# Mutating a nanobody against acetolactate synthase

The target is acetolactate synthase from Roseivivax, possibly a single domain of it.

Target sequence: MARLAAGLALLLPGAAAALEEPIPLPSGLVADFQELRIETREGQGALARFRFVAQNLGETAPDLDVLSADMDFLCDQVALPSIPVEYPDPGQIVISIGAAPTEFGVSRPDILQVFESYRIEEDRCMWEAF

Starting nanobody, numbered sequentially along the chain: QVQLQESGGGLVQPGGSLRLSCAASGFVSSIILLRWYRQAPGEEREFVAFIYKKGDYPNYADSVKGRFTISRDNGKNTLYLQMNSLKPEDTAVYFCVAYQIFRGESWGQGTQVTVSS

Structure prediction before any mutation:
Amino acid sequence: MARLAAGLALLLPGAAAALEEPIPLPSGLVADFQELRIETREGQGALARFRFVAQNLGETAPDLDVLSADMDFLCDQVALPSIPVEYPDPGQIVISIGAAPTEFGVSRPDILQVFESYRIEEDRCMWEAF
Amino acid sequence: QVQLQESGGGLVQPGGSLRLSCAASGFVSSIILLRWYRQAPGEEREFVAFIYKKGDYPNYADSVKGRFTISRDNGKNTLYLQMNSLKPEDTAVYFCVAYQIFRGESWGQGTQVTVSS
Repeated sequence: MARLAAGLALLLPGAAAALEEPIPLPSGLVADFQELRIETREGQGALARFRFVAQNLGETAPDLDVLSADMDFLCDQVALPSIPVEYPDPGQIVISIGAAPTEFGVSRPDILQVFESYRIEEDRCMWEAF
Repeated sequence: QVQLQESGGGLVQPGGSLRLSCAASGFVSSIILLRWYRQAPGEEREFVAFIYKKGDYPNYADSVKGRFTISRDNGKNTLYLQMNSLKPEDTAVYFCVAYQIFRGESWGQGTQVTVSS
């Protein structure tokens, strides 16, 4: 306790990494952005995979309709405005929310994860089956 | 980077009103979330309100619900905080904060609000 107060007098506001950068979701979950992965595909637009972690996902256990609404929200409100200028028209956006951070491509069946795929139409995310 | 400049602070009597503005400039295109924080002397920064840049999803700290209204004008890249029914407890420096998932938080320098009888 006291050690944090003594050492933190020099921390910058930007170094407020101790302050979370949370993304509040319609369900009441709070998502943290983990990473964006871009997969270029021959003859198609890029796939942009926005990976999020929501603390308490396992505790709340919202039903699939609620989680789908959260992912729709993330696509429209977070992913679309954040598409890198280098990949301005991805053919597909994938939104994922995990209960904990996971390494991409590594199977972790013990960690709850949901995801949805979207196509961009008229500056909106339109859900699309995989 | 995003640069944020707050204005509209000042001295006001209890029960009065103020409207804060926060002008955003620089790399504003990927801002997704805008927030107001405040900090009284000797205290930690306290969340006041947030709004998403796209869509209409405002949210407030319990201490200001019903008295404060957050809004934005994306055409002017400006965030607002309308503060009504001000109390001495609202005295603080108010900070505008913009969030971009790849760049993190950008903070303004703050504007002083003083509510005193």

All structures and effects here are computed, not measured, with each outcome resting on how a predicted interface is rated.

## Design 1: Tyr57Asn/Tyr99Phe/Gly104Arg

Q: The starting nanobody is the first template. Its Tyr57 in CDR2 rests on target Phe73, while in CDR3 Tyr99 meets target Ile23 and Gly104 has no steady partner. What do these mutations do?

A: They are predicted to diminish binding greatly, so the template stays. No reliable pose emerges. Losing the ring at 57 or the hydroxyl at 99 could matter, as could crowding the loop at 104.

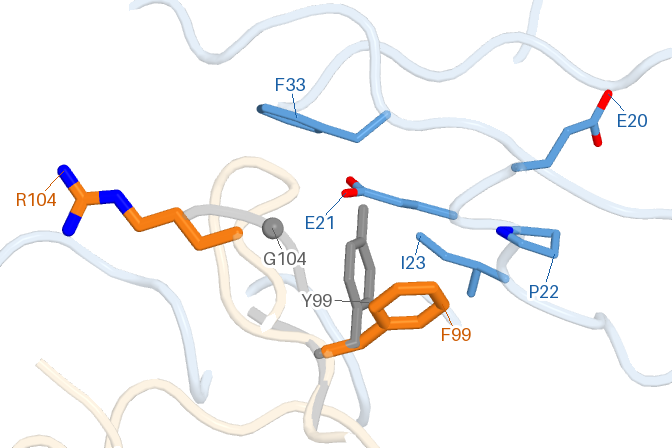
Tyr99Phe and Gly104Arg overlaid on the template's pose near target Glu21, Ile23 and Phe33, with old side chains gray, new ones orange and target residues blue. Throughout, dashed lines are the polar contacts of just the one model drawn; a bond that most other predictions lack is treated as absent in the text.

## Design 2: Tyr52Arg/Tyr99Pro/Gly104Arg

Q: Tyr52 in CDR2 lies against target Ile23, Phe73 and Gln77 and hydrogen-bonds to the Pro24 backbone. What if it becomes arginine, with binder positions 99 and 104 also changing?

A: A large loss of affinity is expected, and the template is kept. The nanobody has no dependable placement. Arginine may suit this largely nonpolar patch poorly, and proline may distort the base of CDR3.

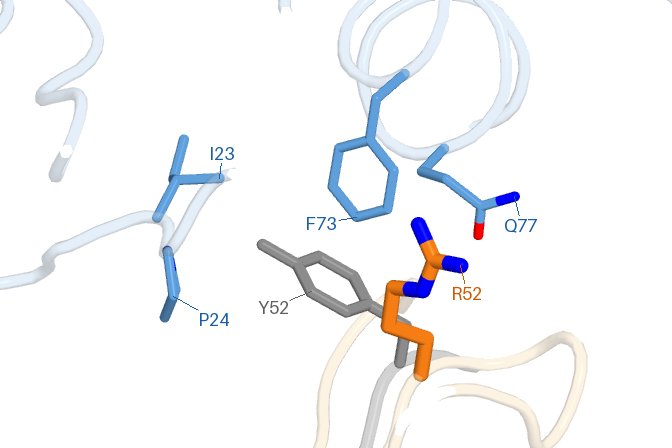
Tyr52Arg overlaid on the template's pose by target Ile23, Pro24, Phe73 and Gln77.

## Design 3: Ser29Ile/Ser30Gly/Gly104Ala

Q: In CDR1, Ser29 grazes target Pro81, and Ser30 grazes Pro81 and Ser82. How does changing both, along with the binder's unengaged Gly104, turn out?

A: The set is predicted to be very harmful and is dropped. The pose becomes uncertain, which such faint contacts do not explain. Altered loop shapes are one possibility.

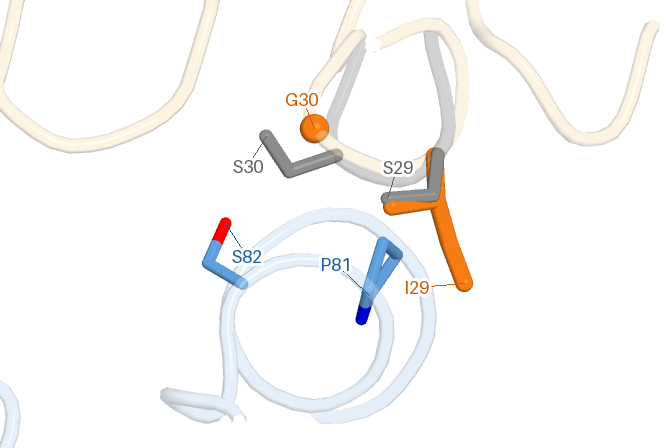
Ser29Ile and Ser30Gly overlaid on the template's pose beside target Pro81 and Ser82.

## Design 4: Lys54Leu/Gly55Ser

Q: Lys54 in CDR2 forms a salt bridge with target Asp123 and hydrogen-bonds to its backbone. It also lies against target Gln77, bonding to it through its own backbone, while Gly55 only brushes that residue. What follows from mutating both?

A: The pair is predicted to destabilize the complex severely, leaving the template unchanged. No clear binding mode remains. Leucine cannot pair with aspartate, making the lost charge a likely cause.

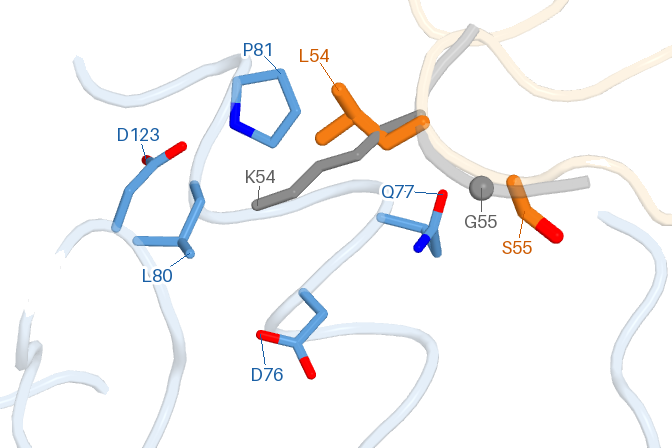
Lys54Leu and Gly55Ser overlaid on the template's pose near target Gln77 and Asp123.

## Design 5: Ser30Lys/Tyr52Ser

Q: Binder Ser30 skims target Pro81 and Ser82, and Tyr52 spans Ile23, Pro24, Phe73 and Gln77. How do lysine and serine fare in their places?

A: Predicted binding falls sharply, and neither mutation is kept. The pose is unresolved. Serine retains a hydroxyl but probably lacks tyrosine's reach and surface, though the lysine may contribute too.

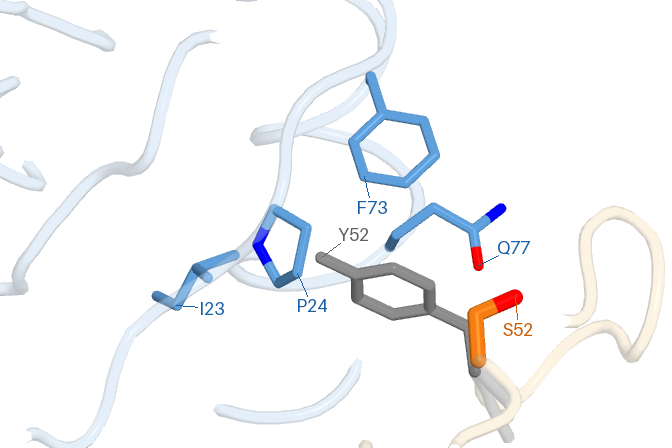
Tyr52Ser overlaid on the template's pose by target Ile23, Pro24, Phe73 and Gln77.

## Design 6: Ile32Asn/Tyr52Lys/Phe102Tyr

Q: Ile32 in CDR1 contacts target Val78 and Pro81, and Phe102 in CDR3 contacts target Phe33, Leu36 and Ser82. What happens when both change, along with Tyr52 beside target Phe73?

A: The design is expected to reduce affinity greatly and is set aside. It finds no trustworthy pose. All three mutations add polarity against mostly nonpolar surfaces, where burying it is probably costly.

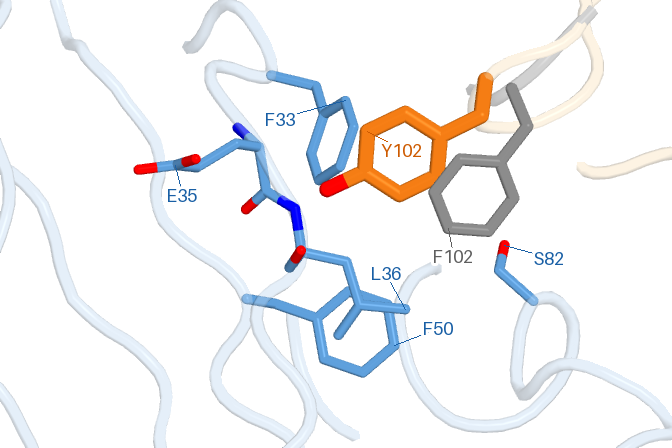
Phe102Tyr overlaid on the template's pose near target Phe33, Leu36 and Ser82.

## Design 7: Lys54Arg/Phe102Leu

Q: Binder Lys54 engages target Gln77 and Asp123, while Phe102 sits against Phe33, Leu36 and Ser82. What is the effect of arginine and leucine here?

A: The pair is predicted to boost binding and becomes the template. In a shifted pose, Arg54 keeps the Asp123 salt bridge, hydrogen-bonds to the backbones of target Asp76 and Asp123, and lies along Gln77 and Pro81. Binder Gly55 gains a backbone hydrogen bond to Gln77, and Leu102 retains target Phe33 and Leu36. Arginine's broad charged group may help by bridging two sites, but neither mutation is tested alone.

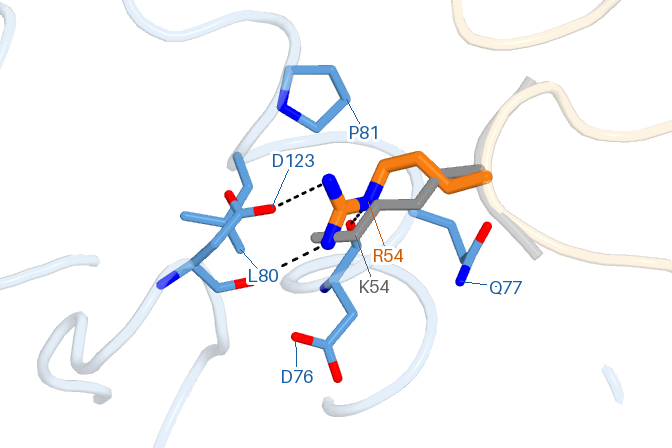
Lys54Arg with target Asp76, Gln77, Pro81 and Asp123.

## Design 8: Phe27Ser/Ser30Ile/Gly55Ser

Q: In the current template, CDR1's Phe27 contacts target Val85, Ser30 brushes Pro81 and Ser82, and the Gly55 backbone bonds to Gln77. What does replacing all three do?

A: It is predicted to diminish binding greatly, so design 7 remains the template. The placement is uncertain. Removing the ring at 27 may cost both a nonpolar contact and support for CDR1.

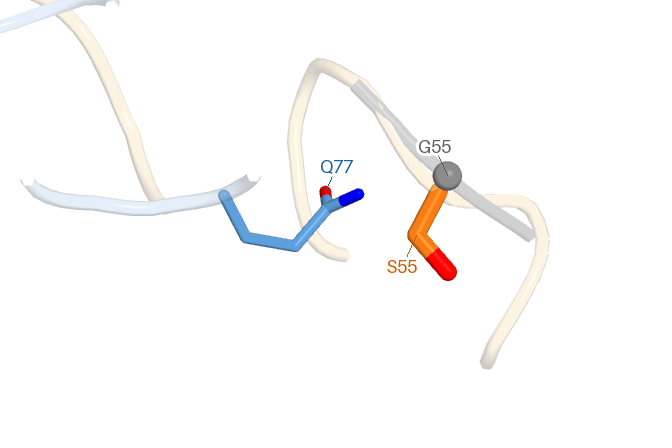
Gly55Ser overlaid on the template's pose beside target Gln77.

## Design 9: Gly55Asn/Tyr57Leu/Ile101Met

Q: Ile101 in CDR3 nestles among target Phe33, Phe50, Val78 and Ser82. Binder Gly55 bonds to Gln77, and Tyr57 meets Phe73. How does the complex respond to these mutations?

A: Strong destabilization is predicted, and the template stands. No convincing pose appears. The longer, flexible methionine may fit the pocket poorly, or leucine may be a poor substitute for the ring at 57.

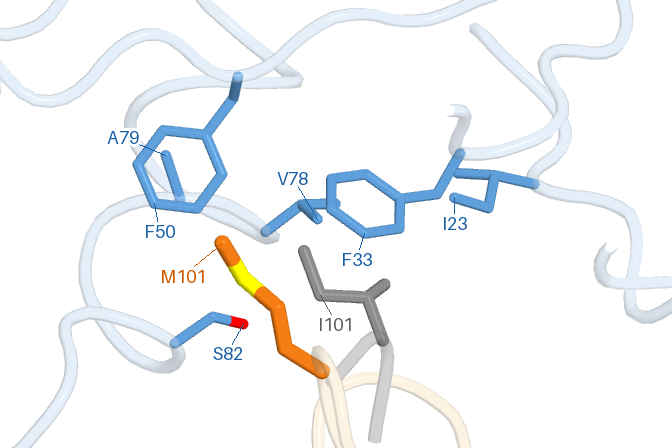
Ile101Met overlaid on the template's pose among target Phe33, Phe50, Val78 and Ser82.

## Design 10: Tyr57Phe/Ile101Leu/Glu105Ser

Q: Glu105 in CDR3 sits against target Glu21, which shares its charge. What if it becomes serine, while Tyr57 on target Phe73 and Ile101 in the Phe33 pocket also change?

A: The combination is expected to enhance affinity and is adopted as the template. The pose shifts, and Ser105 hydrogen-bonds to Glu21. Phe57 now reaches target Pro24, Leu25 and Pro26 as well as Phe73, while Leu101 keeps isoleucine's partners. Relief of repulsion and broader nonpolar contact could both contribute.

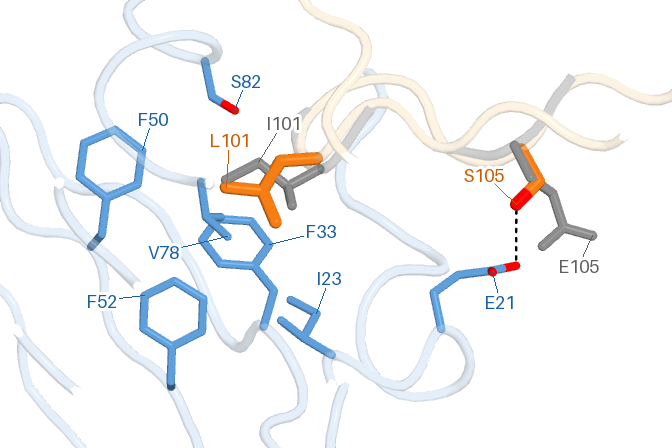
Ile101Leu and Glu105Ser with target Glu21, Phe33, Phe50 and Val78.

## Design 11: Leu33Pro/Tyr52Phe/Phe57Leu

Q: Leu33 in CDR1 lightly touches target Pro22 and Pro24. Tyr52 contacts Ile23 and Phe73 and bonds to the Pro24 backbone, while Phe57 covers Pro24 to Pro26 and Phe73. What do these replacements bring?

A: They are predicted to be very harmful, and design 10 stays the template. The pose cannot be trusted. Phenylalanine lacks the hydroxyl for the Pro24 bond, leucine offers less surface, and proline may disrupt the binder's backbone. Any of these could be responsible.

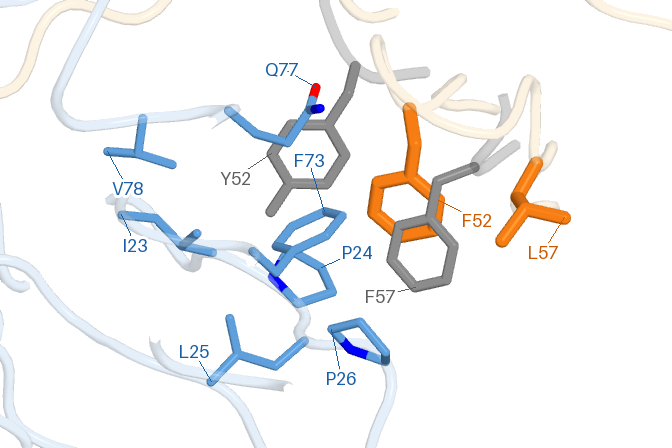
Tyr52Phe and Phe57Leu overlaid on the template's pose near target Pro24, Pro26 and Phe73.

## Design 12: Gly55Asn/Leu101Trp/Arg103Val

Q: Binder Leu101 occupies the pocket of target Phe33, Phe50, Val78 and Ser82. Gly55 bonds to Gln77, and Arg103 in CDR3 has no lasting partner. How do the three mutations fare?

A: Affinity is expected to drop steeply, so none is carried forward. No reliable arrangement is found. Tryptophan may be too bulky for the pocket, though Gly55Asn, shared with design 9, is also a suspect.

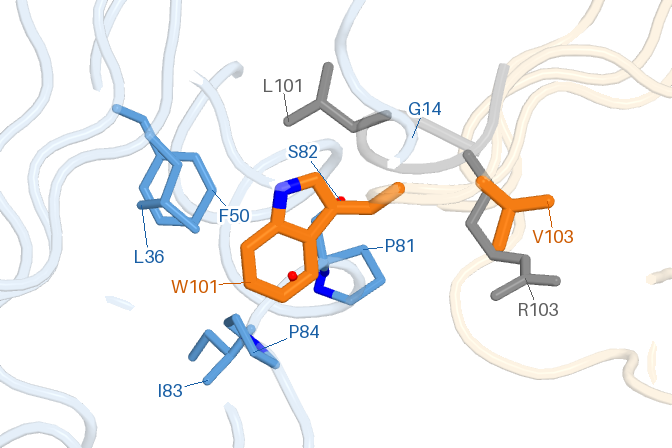
Leu101Trp and Arg103Val overlaid on the template's pose near target Leu36, Phe50 and Ser82.

## Design 13: Arg54Asn/Leu101Asn/Ser105Asn

Q: Binder Arg54 bridges target Asp76 and Asp123, Leu101 fills the Phe33 pocket, and Ser105 bonds to Glu21. What does asparagine do at all three sites?

A: It is predicted to destabilize the complex badly, and the template is retained. The binding mode is undefined. Asparagine cannot form the salt bridge at 54, and its amide probably suits the greasy pocket at 101 poorly.

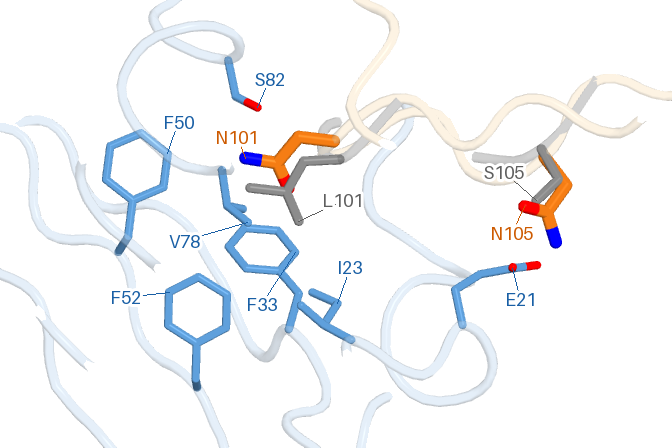
Leu101Asn and Ser105Asn overlaid on the template's pose near target Glu21, Phe33 and Phe50.

## Design 14: Leu33Ile/Gly55Ser/Pro58Ser

Q: Binder Leu33 skims target Pro22 and Pro24, Gly55 bonds to Gln77 through its backbone, and Pro58 in CDR2 makes no consistent contact. What comes of changing them?

A: The mutations are predicted to be helpful, giving a new template. Ser55 keeps the backbone bond to Gln77 and adds one from its side chain. Ile33 contacts target Ile23, which Tyr52 lets go, and Ser58 stays unengaged. The extra bond may help. Gly55Ser also appears in designs 4 and 8, so those losses probably reflect its companion mutations or the earlier templates.

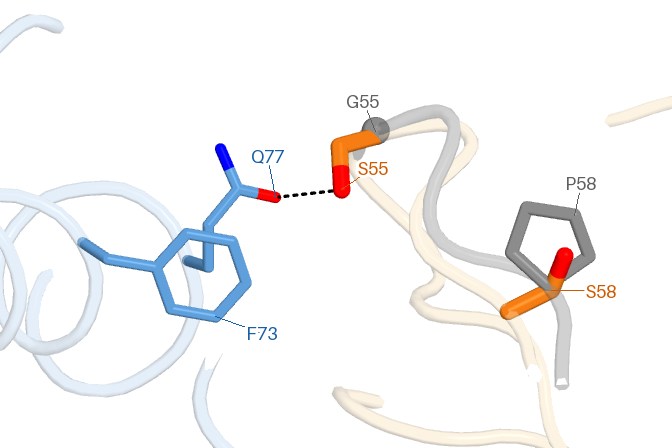
Gly55Ser and Pro58Ser near target Phe73 and Gln77.

## Design 15: Tyr52Gly/Tyr99Val

Q: Binder Tyr52 now bonds to the target's Pro24 backbone and rests on Phe73 and Gln77, while Tyr99 contacts Glu21 and Ile23. What is the result of shrinking both?

A: A large reduction in affinity is expected, so design 14 remains the template. The pose shifts, leaving Gly52 just grazing Gln77 and Val99 touching only Glu21. Binder Lys53 gains target Pro81, but Arg54 loses Pro81 and its Asp76 bond, and Ser55 loses its backbone bond to Gln77. The tyrosines seem to position their neighbors as well as make contacts.

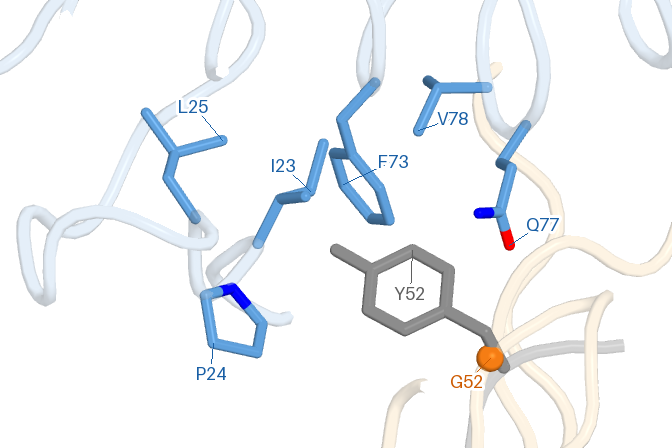
Tyr52Gly by target Pro24, Phe73 and Gln77.

## Design 16: Ser30Glu/Tyr99Leu/Ser105Asp

Q: Binder Ser30 brushes target Pro81, Tyr99 lies against Glu21 and Ile23, and Ser105 bonds to Glu21. How do these substitutions affect binding?

A: They are predicted to diminish it greatly and are not kept. No dependable pose results. Aspartate probably restores the repulsion with Glu21, although the other two mutations may share the blame.

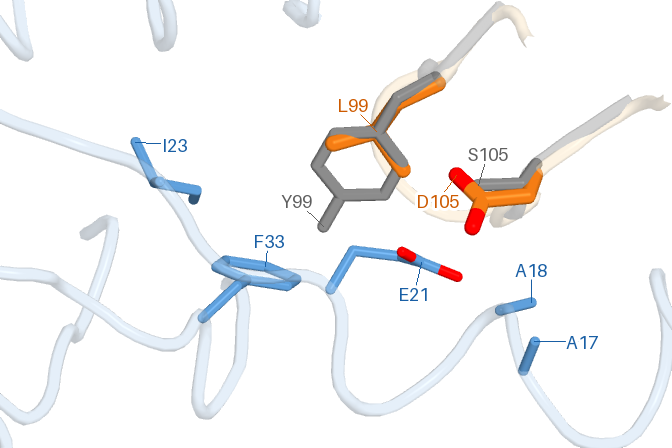
Tyr99Leu and Ser105Asp overlaid on the template's pose near target Glu21 and Ile23.

## What this target wants

Design 14 is the best overall, with a confidently modelled interface and far better predicted binding than the start. It carries Leu33Ile/Lys54Arg/Gly55Ser/Tyr57Phe/Pro58Ser/Ile101Leu/Phe102Leu/Glu105Ser.

Final sequence: QVQLQESGGGLVQPGGSLRLSCAASGFVSSIIILRWYRQAPGEEREFVAFIYKRSDFSNYADSVKGRFTISRDNGKNTLYLQMNSLKPEDTAVYFCVAYQLLRGSSWGQGTQVTVSS

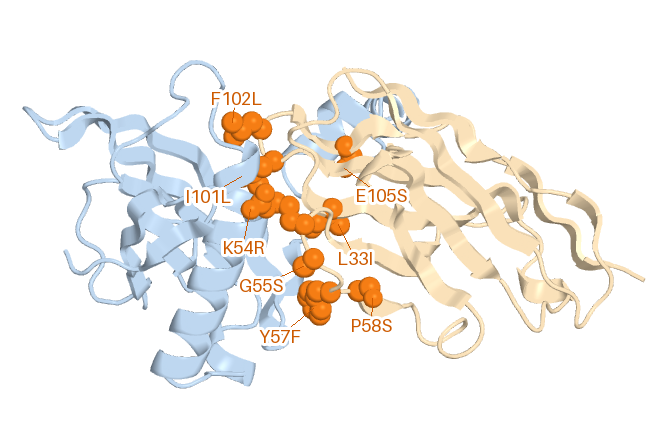
The whole final complex, with the target pale blue, the binder pale orange and side chains that differ from the start as orange spheres.

Because mutations always come in groups, preferences at single positions are inferences. In CDR2, the predictions favor tyrosine at 52 for the target's Pro24 backbone and Phe73, arginine at 54 for Asp76 and Asp123, serine at 55 for Gln77, and phenylalanine at 57 for Pro24 to Pro26.

In CDR3, they favor tyrosine at 99 against target Glu21 and Ile23, leucines at 101 and 102 on the nonpolar patch around Phe33, and a small, neutral hydrogen-bonding residue at 105. In CDR1, isoleucines at 32 and 33 cover target Val78, Pro81 and Ile23. Binder Arg35 and Phe50, never varied, hold target Pro22 and Pro24.

The predictions argue against replacing either of the tyrosines at 52 and 99, removing the charge at 54 or the ring at 57, putting bulky or polar groups at 101, and placing an acid beside target Glu21.